# Side-Chain Recognition Between a Minibinder and Nosema U2AF

Target, splicing factor U2AF 26 kDa subunit from Nosema: MNKPLCTFFSKTNSCKHGDDCIKTHKLLENSPCLVLKNLYFYPQNDTKNSLSDFEIQLHSEFFFEDIFTTLSLDYGEIKNLIIAQNSCKHILGNVYVQFESKSSAESAFLGLSTRTYFYSEIKVEKGAMFNISEGVCEDFLRRSCTKGGDCSYVHPIRISKKLIDELYLSQKYFLKRKII

Starting minibinder, 64 residues: MYNPKKASLRGEEAMEDMAMRRGREMENPEELELLIKFLRKMGFSEEFLEDFRREISEEIRRRQ

Predicted structure:
């Protein structure tokens, strides 16, 4: 009768079994988190990729800044933003965002549902988690995960500390001006 | 290939602003040319890239 929650889905909005999973896949109505499904085309995962490591990093950081700025300016304060580099189909290209408030997440869910990215509709889901860090593979962070791109926990694209600090600082100043 | 400039959620001018910010981080002409090579692959126009090269090259010289 009571099916247990799928741990992978509850932390990543994703499960390798998809709709055939025998466990419960439940989205939260009031999560401050959203998942933008398969949004980012990470060049490392492209078999035709001709970009160097330097160029892949630039590509990823341009996208990260674009998505961070868009979500922050249009919908509200971002607490955390993570882009998956996993190659498995159920996590591939996922962007995880955690807003400071649930109302910002609700506004973003509605707003993003009507937008396109690279000629395709954005596939936005309400988060199954309250904290997007819970979906991250800790072994990957320690550079010790042996599962590679098929890991069922999120392997974040590494973004330079400098860019991260600049984006959150800019957000802080933008919000101060908006309040005042 | 995925083209960030044409795929941008904020639009082309925002992408050009991001390119300028990244360019100001370049420490020498060799790094700048690598960045320009990347920006060309990503769909930035030659007109933009010539102005970009000129502005950033001047900033690099001033820091020396």
């Amino acid at each position: 009768m009571n099916k247990p929650l799928c741990t992978f889905f509850s932390k990543t909005n994703s499960c390798k079994h998809g709709d055939d999973c025998i466990k419960t896949h439940k989205l939260l109505e009031n999560s401050p988190c959203l998942v933008l499904k398969n949004l980012y085309f990470y060049p490392q995962n492209d078999t035709k990729n001709s970009l160097s490591d330097f160029e892949i990093q630039l590509h990823s950081e341009f996208f990260f800044e674009d998505i961070f700025t868009t979500l922050s300016l249009d919908y509200g304060e971002i607490k955390n933003l993570i882009i998956a580099q996993n190659s498995c189909k159920h996590i591939l290209g996922n962007v995880y965002v955690q807003f400071e408030s649930k109302s910002s997440a609700e506004s973003a869910f509605l707003g993003l549902s009507t937008r396109t990215y690279f000629y395709s509709e954005i596939k936005v889901e309400k988060g199954a988690m309250f904290n997007i860090s819970e979906g991250v593979c800790e072994d990957f962070l320690r550079r010790s995960c042996t599962k590679g791109g098929d890991c069922s926990y999120v392997h974040p694209i590494r973004i330079s500390k400098k860019l991260i600090d600049e984006l959150y600082l800019s957000q802080k100043y933008f919000l101060k001006r908006k309040i005042i | 290939m995925y083209n960030p400039k044409k795929a941008s959620l904020r639009g082309e001018e925002a992408m050009e602003d991001m390119a300028m910010r990244r360019g100001r981080e370049m420490e020498n002409p060799e790094e700048l040319e690598l960045l320009i090579k990347f920006l060309r692959k990503m769909g930035f126009s030659e007109e933009f890239l010539e102005d970009f090269r000129r502005e950033i090259s001047e900033e690099i010289r001033r820091r020396q």

The site centred on a target helix running through Phe54, Leu58, His59, Phe62, Asp66 and Thr70, flanked by loops bearing Tyr40, Pro43, Tyr117 and Phe118, and by a second helix bearing Lys162 and Glu166. The binder faced it with an N-terminal loop and two helices.

All structures and effects described here came from computation, not from experiment. Each mutant was built from, and compared with, the best design up to that point, called the reference; replacements always refer to the binder.

## The second binder helix and the loop around position 9

When Leu34→Met was introduced into the starting design, predicted binding was essentially unchanged. Both side chains rested against target Phe54, suggesting that either nonpolar group could serve there. Leu34 was retained.

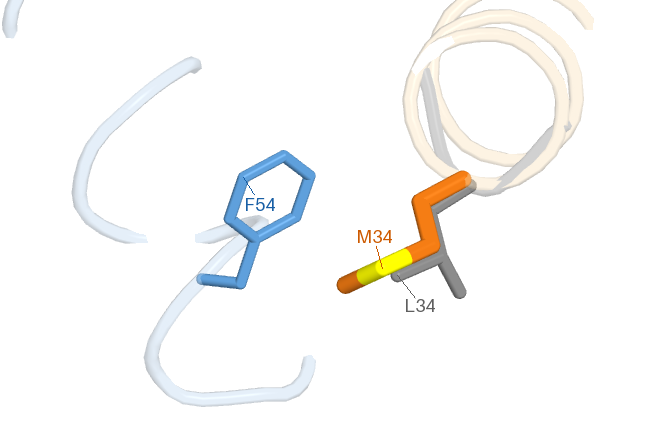
Leu34→Met beside Phe54, with the old side chain in gray, the new one in orange and the target in blue. In every panel, a dashed line is a polar contact in that particular model; the text follows the consensus of the predictions, so the two can differ.

With Ala7→Tyr/Leu9→Phe/Leu35→Ile, modelled binding got better, and this mutant became the reference. Ala7 had only grazed the target, whereas Tyr7 lay against its Phe118 and Tyr119. Phe9 kept the leucine's backbone hydrogen bond to target Asp66 and its contacts with Ile67, Thr70 and Tyr117, while adding packing against Asp66 and Ile122. Ile35 met target Leu58 as before, and binder Ser8 lost its hydrogen bond to Asp66. The rings plausibly covered more nonpolar surface, but no single replacement could be credited.

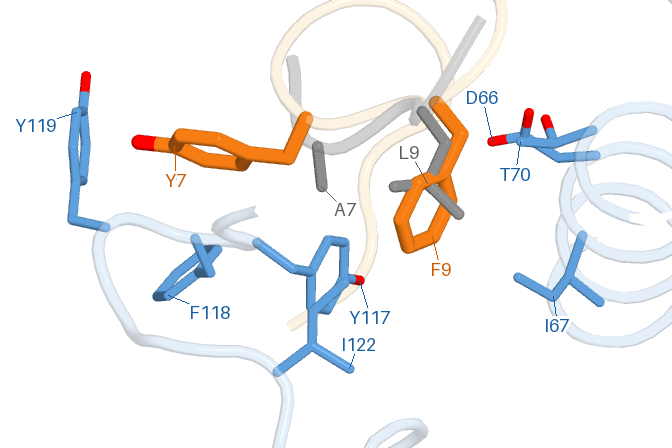
Leu9→Phe and Ala7→Tyr with target Asp66, Ile67, Thr70, Tyr117, Phe118, Tyr119 and Ile122.

Carrying Phe38→Val, the binder was predicted to bind much less readily. The ring had spanned target Glu55, Leu58 and His59; valine no longer reached His59, and binder Lys41 stopped packing against Glu55. New contacts elsewhere, including a salt bridge from binder Arg21 to target Glu166, did not compensate. The short, branched side chain probably left this stretch of helix poorly covered.

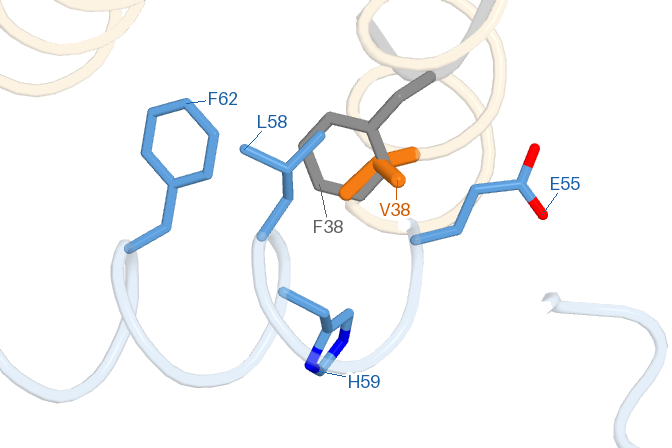
Phe38→Val with target Glu55, Leu58, His59 and Phe62.

When Phe9→Gln/Met15→Leu/Phe38→Leu was introduced, computed binding was greatly weakened, and the binder could not be placed reliably. Met15 had touched target Asp66, and the two rings had made broad contacts at separate parts of the site. Losing both rings was a likely cause, although the individual effects could not be separated.

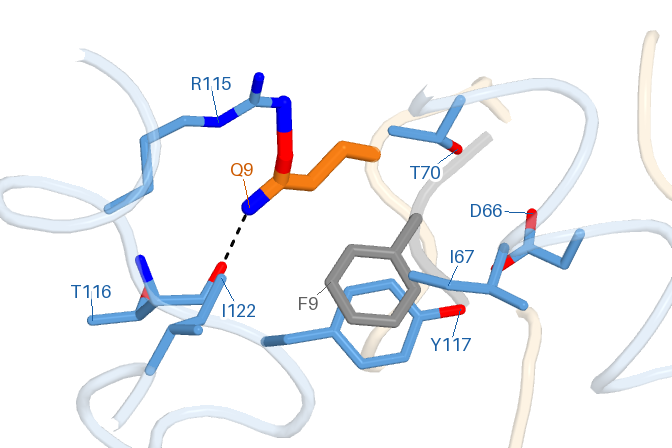
Phe9→Gln near target Asp66, Ile67, Thr70, Tyr117 and Ile122.

As for Ser8→Ala, predicted binding stayed about where it was. Either residue only brushed target Asp66, and the loss of a contact between binder Arg10 and target Thr69 had little apparent cost. The serine hydroxyl seemed dispensable, but the reference kept it.

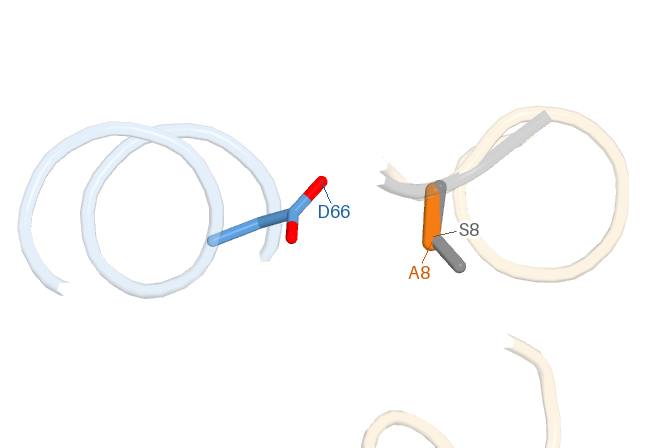
Ser8→Ala beside target Asp66.

The Phe9→Ser mutant was expected to bind far less readily. Serine made only glancing contact with target Asp66, Thr70 and Tyr117, and none with Ile67 or Ile122. The backbone hydrogen bonds from binder positions 9 and 10 to Asp66 both disappeared. This suggested that a large nonpolar side chain both filled the patch and held the loop in position for hydrogen bonding.

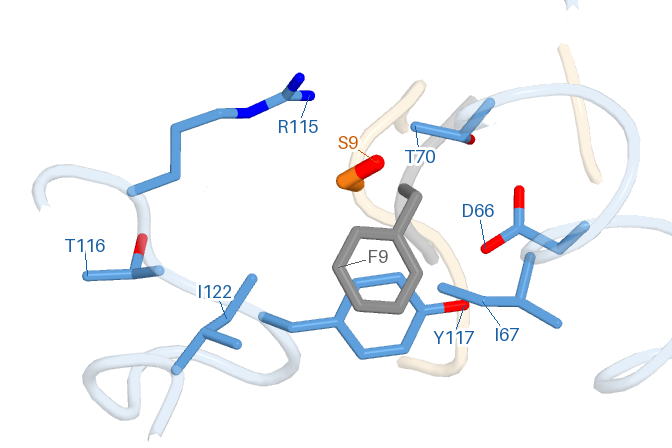
Phe9→Ser with target Asp66, Ile67, Thr70, Tyr117 and Ile122.

Introducing Phe9→Val/Arg10→Ala/Phe38→Lys severely weakened modelled binding and left no trustworthy arrangement of the complex. Both rings were removed, along with an arginine that had lain against target Thr69 and Thr70. The result agreed with the single replacements at positions 9 and 38, but revealed little about Ala10 itself.

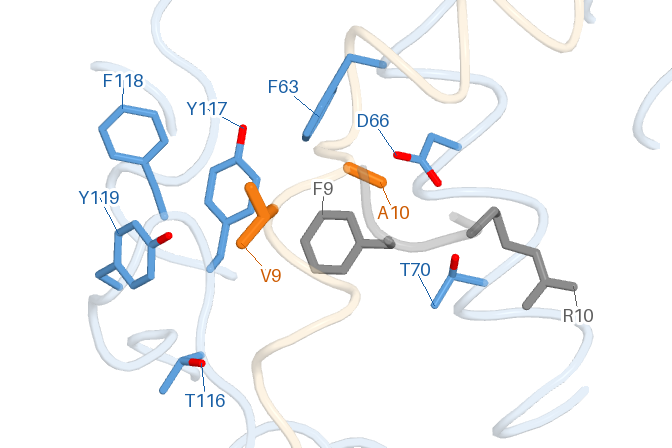
Phe9→Val and Arg10→Ala, laid onto the reference pose, near target Phe63, Asp66, Thr70 and Tyr117.

When it came to Arg10→Met, predicted binding got better, and the replacement was carried forward. Methionine preserved the backbone hydrogen bond to target Asp66 and the contact with Thr69, while trading packing on Thr70 for packing on Asp66. Binder Arg22 also gained contact with target Glu61. Position 10 apparently needed no positive charge despite the acidic surroundings, and a neutral chain may have been easier to shield from water.

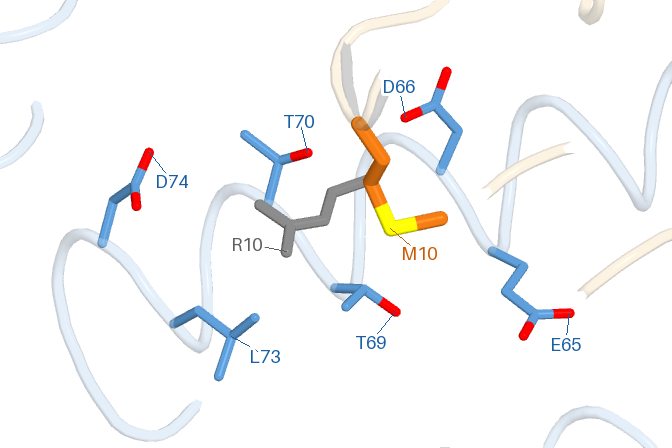
Arg10→Met with target Glu65, Asp66, Thr69, Thr70 and Asp74.

## The binder N-terminus and the surface around target Phe62

With Lys6→Ser, the binder was predicted to bind less readily. Neither residue touched the target consistently, so direct contacts did not explain the loss. However, binder Met1 released target Pro43 and His59, and binder Tyr2 released Tyr40, hinting at an indirect effect on the loop's shape.

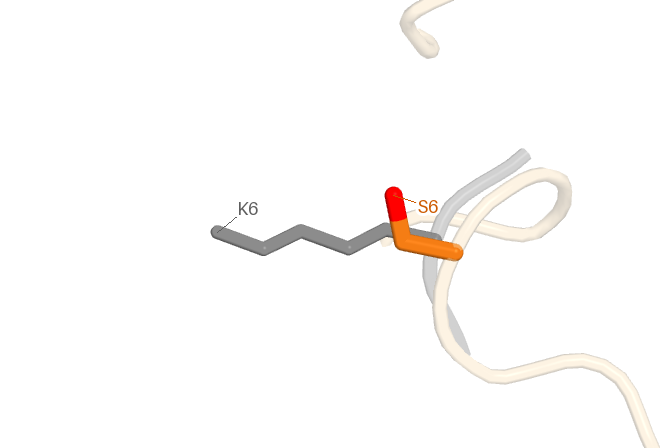
Lys6→Ser, with no target residue close enough to be drawn.

When Ala19→Glu was introduced, computed binding was sharply weakened. Glutamate still touched target Phe62, but put a larger, charged group against a ring that the alanine methyl had probably suited well. Nearby target Glu61 and Glu65 may also have repelled it. Binder Met1 again lost Pro43 and His59, and Tyr2 lost Tyr40; new contacts with target Phe54 and Phe118 did not offset the change.

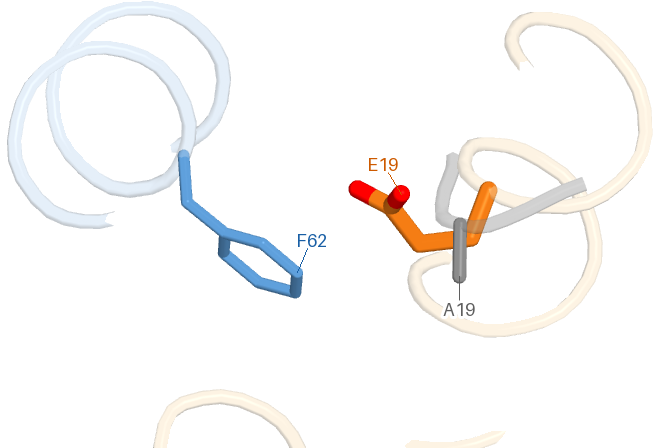
Ala19→Glu against target Phe62.

In the case of Tyr2→Lys, predicted binding got much worse. In the reference, tyrosine lay among target Tyr40, His59, Phe62, Phe63, Asp66 and Tyr117, hydrogen bonding to Asp66 and, through the backbone, to His59. Lysine formed no lasting contact, and binder Met1 and Pro4 also lost packing. A flexible cation was seemingly no substitute for a phenol in this aromatic pocket, even with an aspartate at hand.

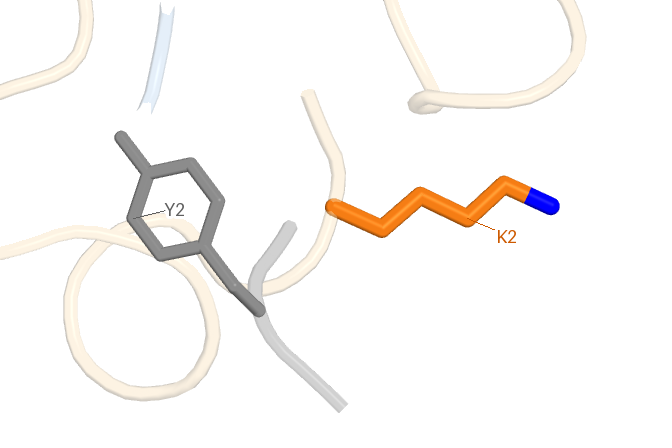
Tyr2→Lys, with the old binder laid onto the new pose and no target residue close enough to be drawn.

The Met1→Trp/Leu34→His/Ile35→Met mutant was expected to bind less readily. Trp1 kept target Pro43 but exchanged Asp46 and His59 for Leu51. His34 retained target Phe54, adding Glu55 and a hydrogen bond to Ser52, while Met35 reached Phe62 as well as Leu58. Meanwhile, binder Phe9, Phe38 and Lys41 lost packing on target Leu39, Phe62 and Glu55, respectively. The new contacts may have come at the expense of established ones, though no one replacement could be blamed.

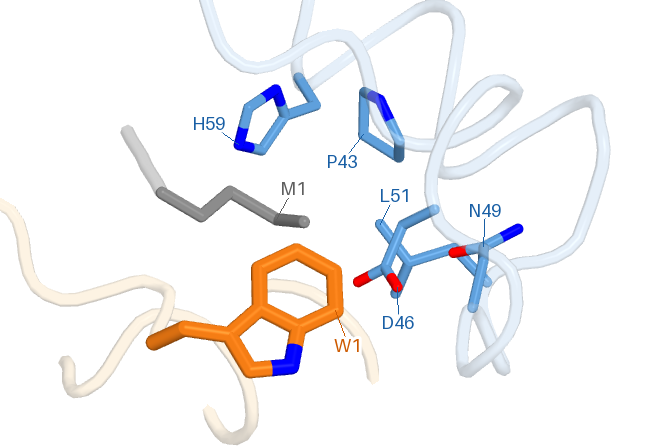
Met1→Trp, with the old binder laid onto the new pose, near target Pro43, Asp46, Leu51 and His59.

When Met1→Arg was introduced, modelled binding was weakened. Methionine had nestled against target Pro43, Asp46 and His59, whereas arginine merely skimmed Phe118. Binder Tyr2 also lost target Tyr40, Phe63 and its backbone hydrogen bond to His59. Methionine's fit thus appeared to help seat its neighbour.

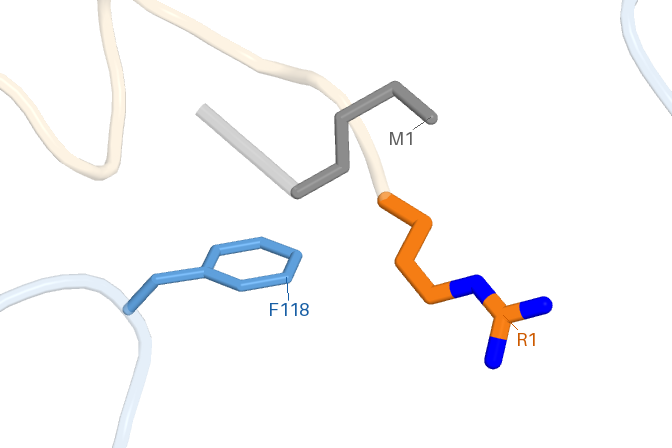
Met1→Arg, with the old binder laid onto the new pose, near target Phe118.

## The acidic face of the target and the adjoining aromatic pocket

With Met18→Phe, predicted binding got better, and the mutant became the reference. The ring kept methionine's contacts with target Phe62 and Glu65 and extended to Glu61 and Leu163. Binder Arg21 and Arg22 formed salt bridges with target Glu166, although Arg22 gave up packing on Glu61 and Phe62. The broader side chain probably helped by spanning the two target helices.

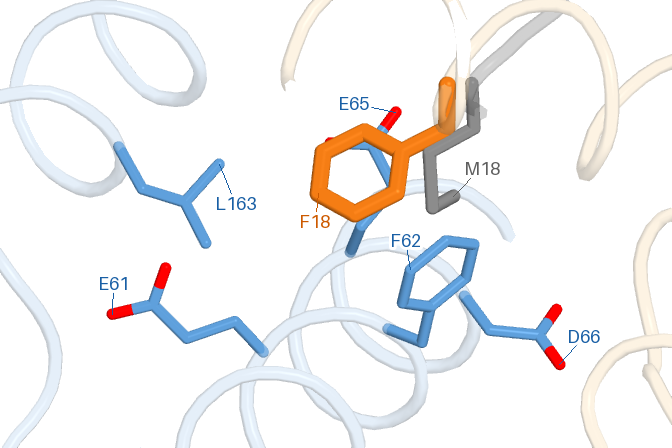
Met18→Phe with target Glu61, Phe62, Glu65, Asp66 and Leu163.

Bearing Ser8→Asp, the binder was predicted to bind far less readily. Like serine, aspartate scarcely touched target Asp66, and it also grazed Tyr117. Binder Phe9, Met10 and Met15 gained contacts, but Met1 lost target His59, and Tyr2 lost Tyr40 and its backbone bond to His59. Since neutral alanine had been tolerated here, repulsion from Asp66 was a plausible cause.

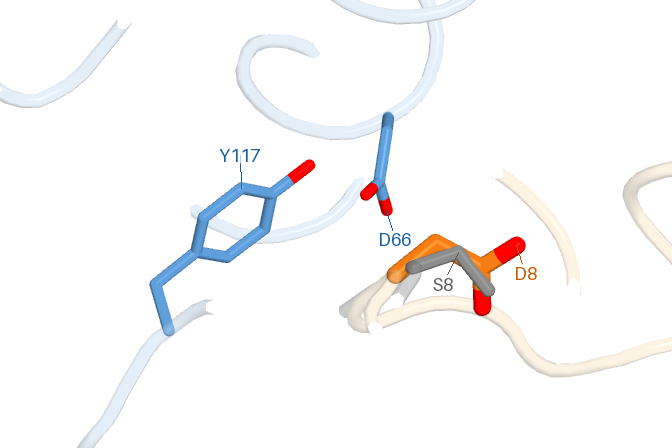
Ser8→Asp beside target Asp66 and Tyr117.

When Tyr2→Ile was introduced, computed binding was greatly weakened. Isoleucine kept the backbone hydrogen bond to target His59, but packed against Phe41, Tyr117 and Phe118 in place of Tyr40, His59, Phe62, Phe63 and Asp66. The hydrogen bond to Asp66 vanished, and a new one between binder Tyr7 and target Tyr119 did not make up for it. Taken with the lysine result, this implied that the pocket called for tyrosine's ring, its hydroxyl or both.

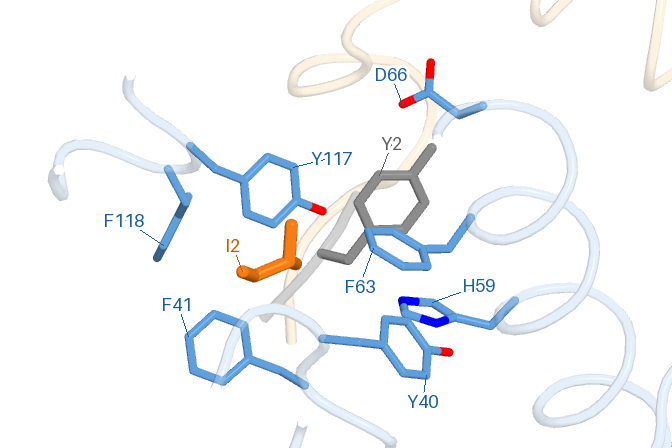
Tyr2→Ile with target Tyr40, Phe41, His59, Phe63, Asp66, Tyr117 and Phe118.

## The interface as a whole

The best design combined Ala7→Tyr/Leu9→Phe/Arg10→Met/Met18→Phe/Leu35→Ile. Its interface was modelled with confidence, and its predicted binding far exceeded that of the starting design.

Best design: MYNPKKYSFMGEEAMEDFAMRRGREMENPEELELIIKFLRKMGFSEEFLEDFRREISEEIRRRQ

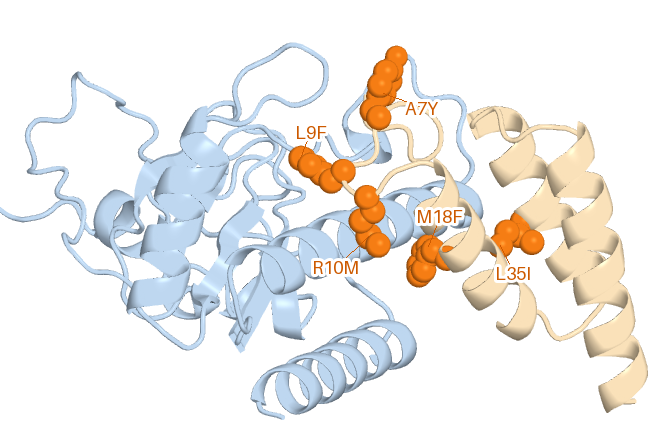
The final complex, with the target in pale blue, the binder in pale orange and side chains that differ from the start as orange spheres.

The predictions favored a binder anchored by aromatic side chains: Tyr2 among target Tyr40, His59, Phe63 and Asp66; Phe9 against Ile67, Thr70, Tyr117 and Ile122; Phe18 between Phe62 and Leu163; and Phe38 across Glu55, Leu58 and His59. They also favored methionine at binder positions 1 and 10, with the backbone at 9 and 10 bonded to target Asp66, and small neutral residues at 8 and 19. Binder Tyr7, Ile35 and the salt bridges from Arg21, Arg22 and Lys41 to target glutamates were present but never tested alone, while position 34 accepted leucine or methionine.

The predictions disfavored small or nonaromatic substitutes for the rings at binder positions 2, 9 and 38, acidic residues at 8 or 19, and positive charge at 1 or 2. Even replacing Lys6, which made no lasting contact, carried a predicted cost when serine took its place.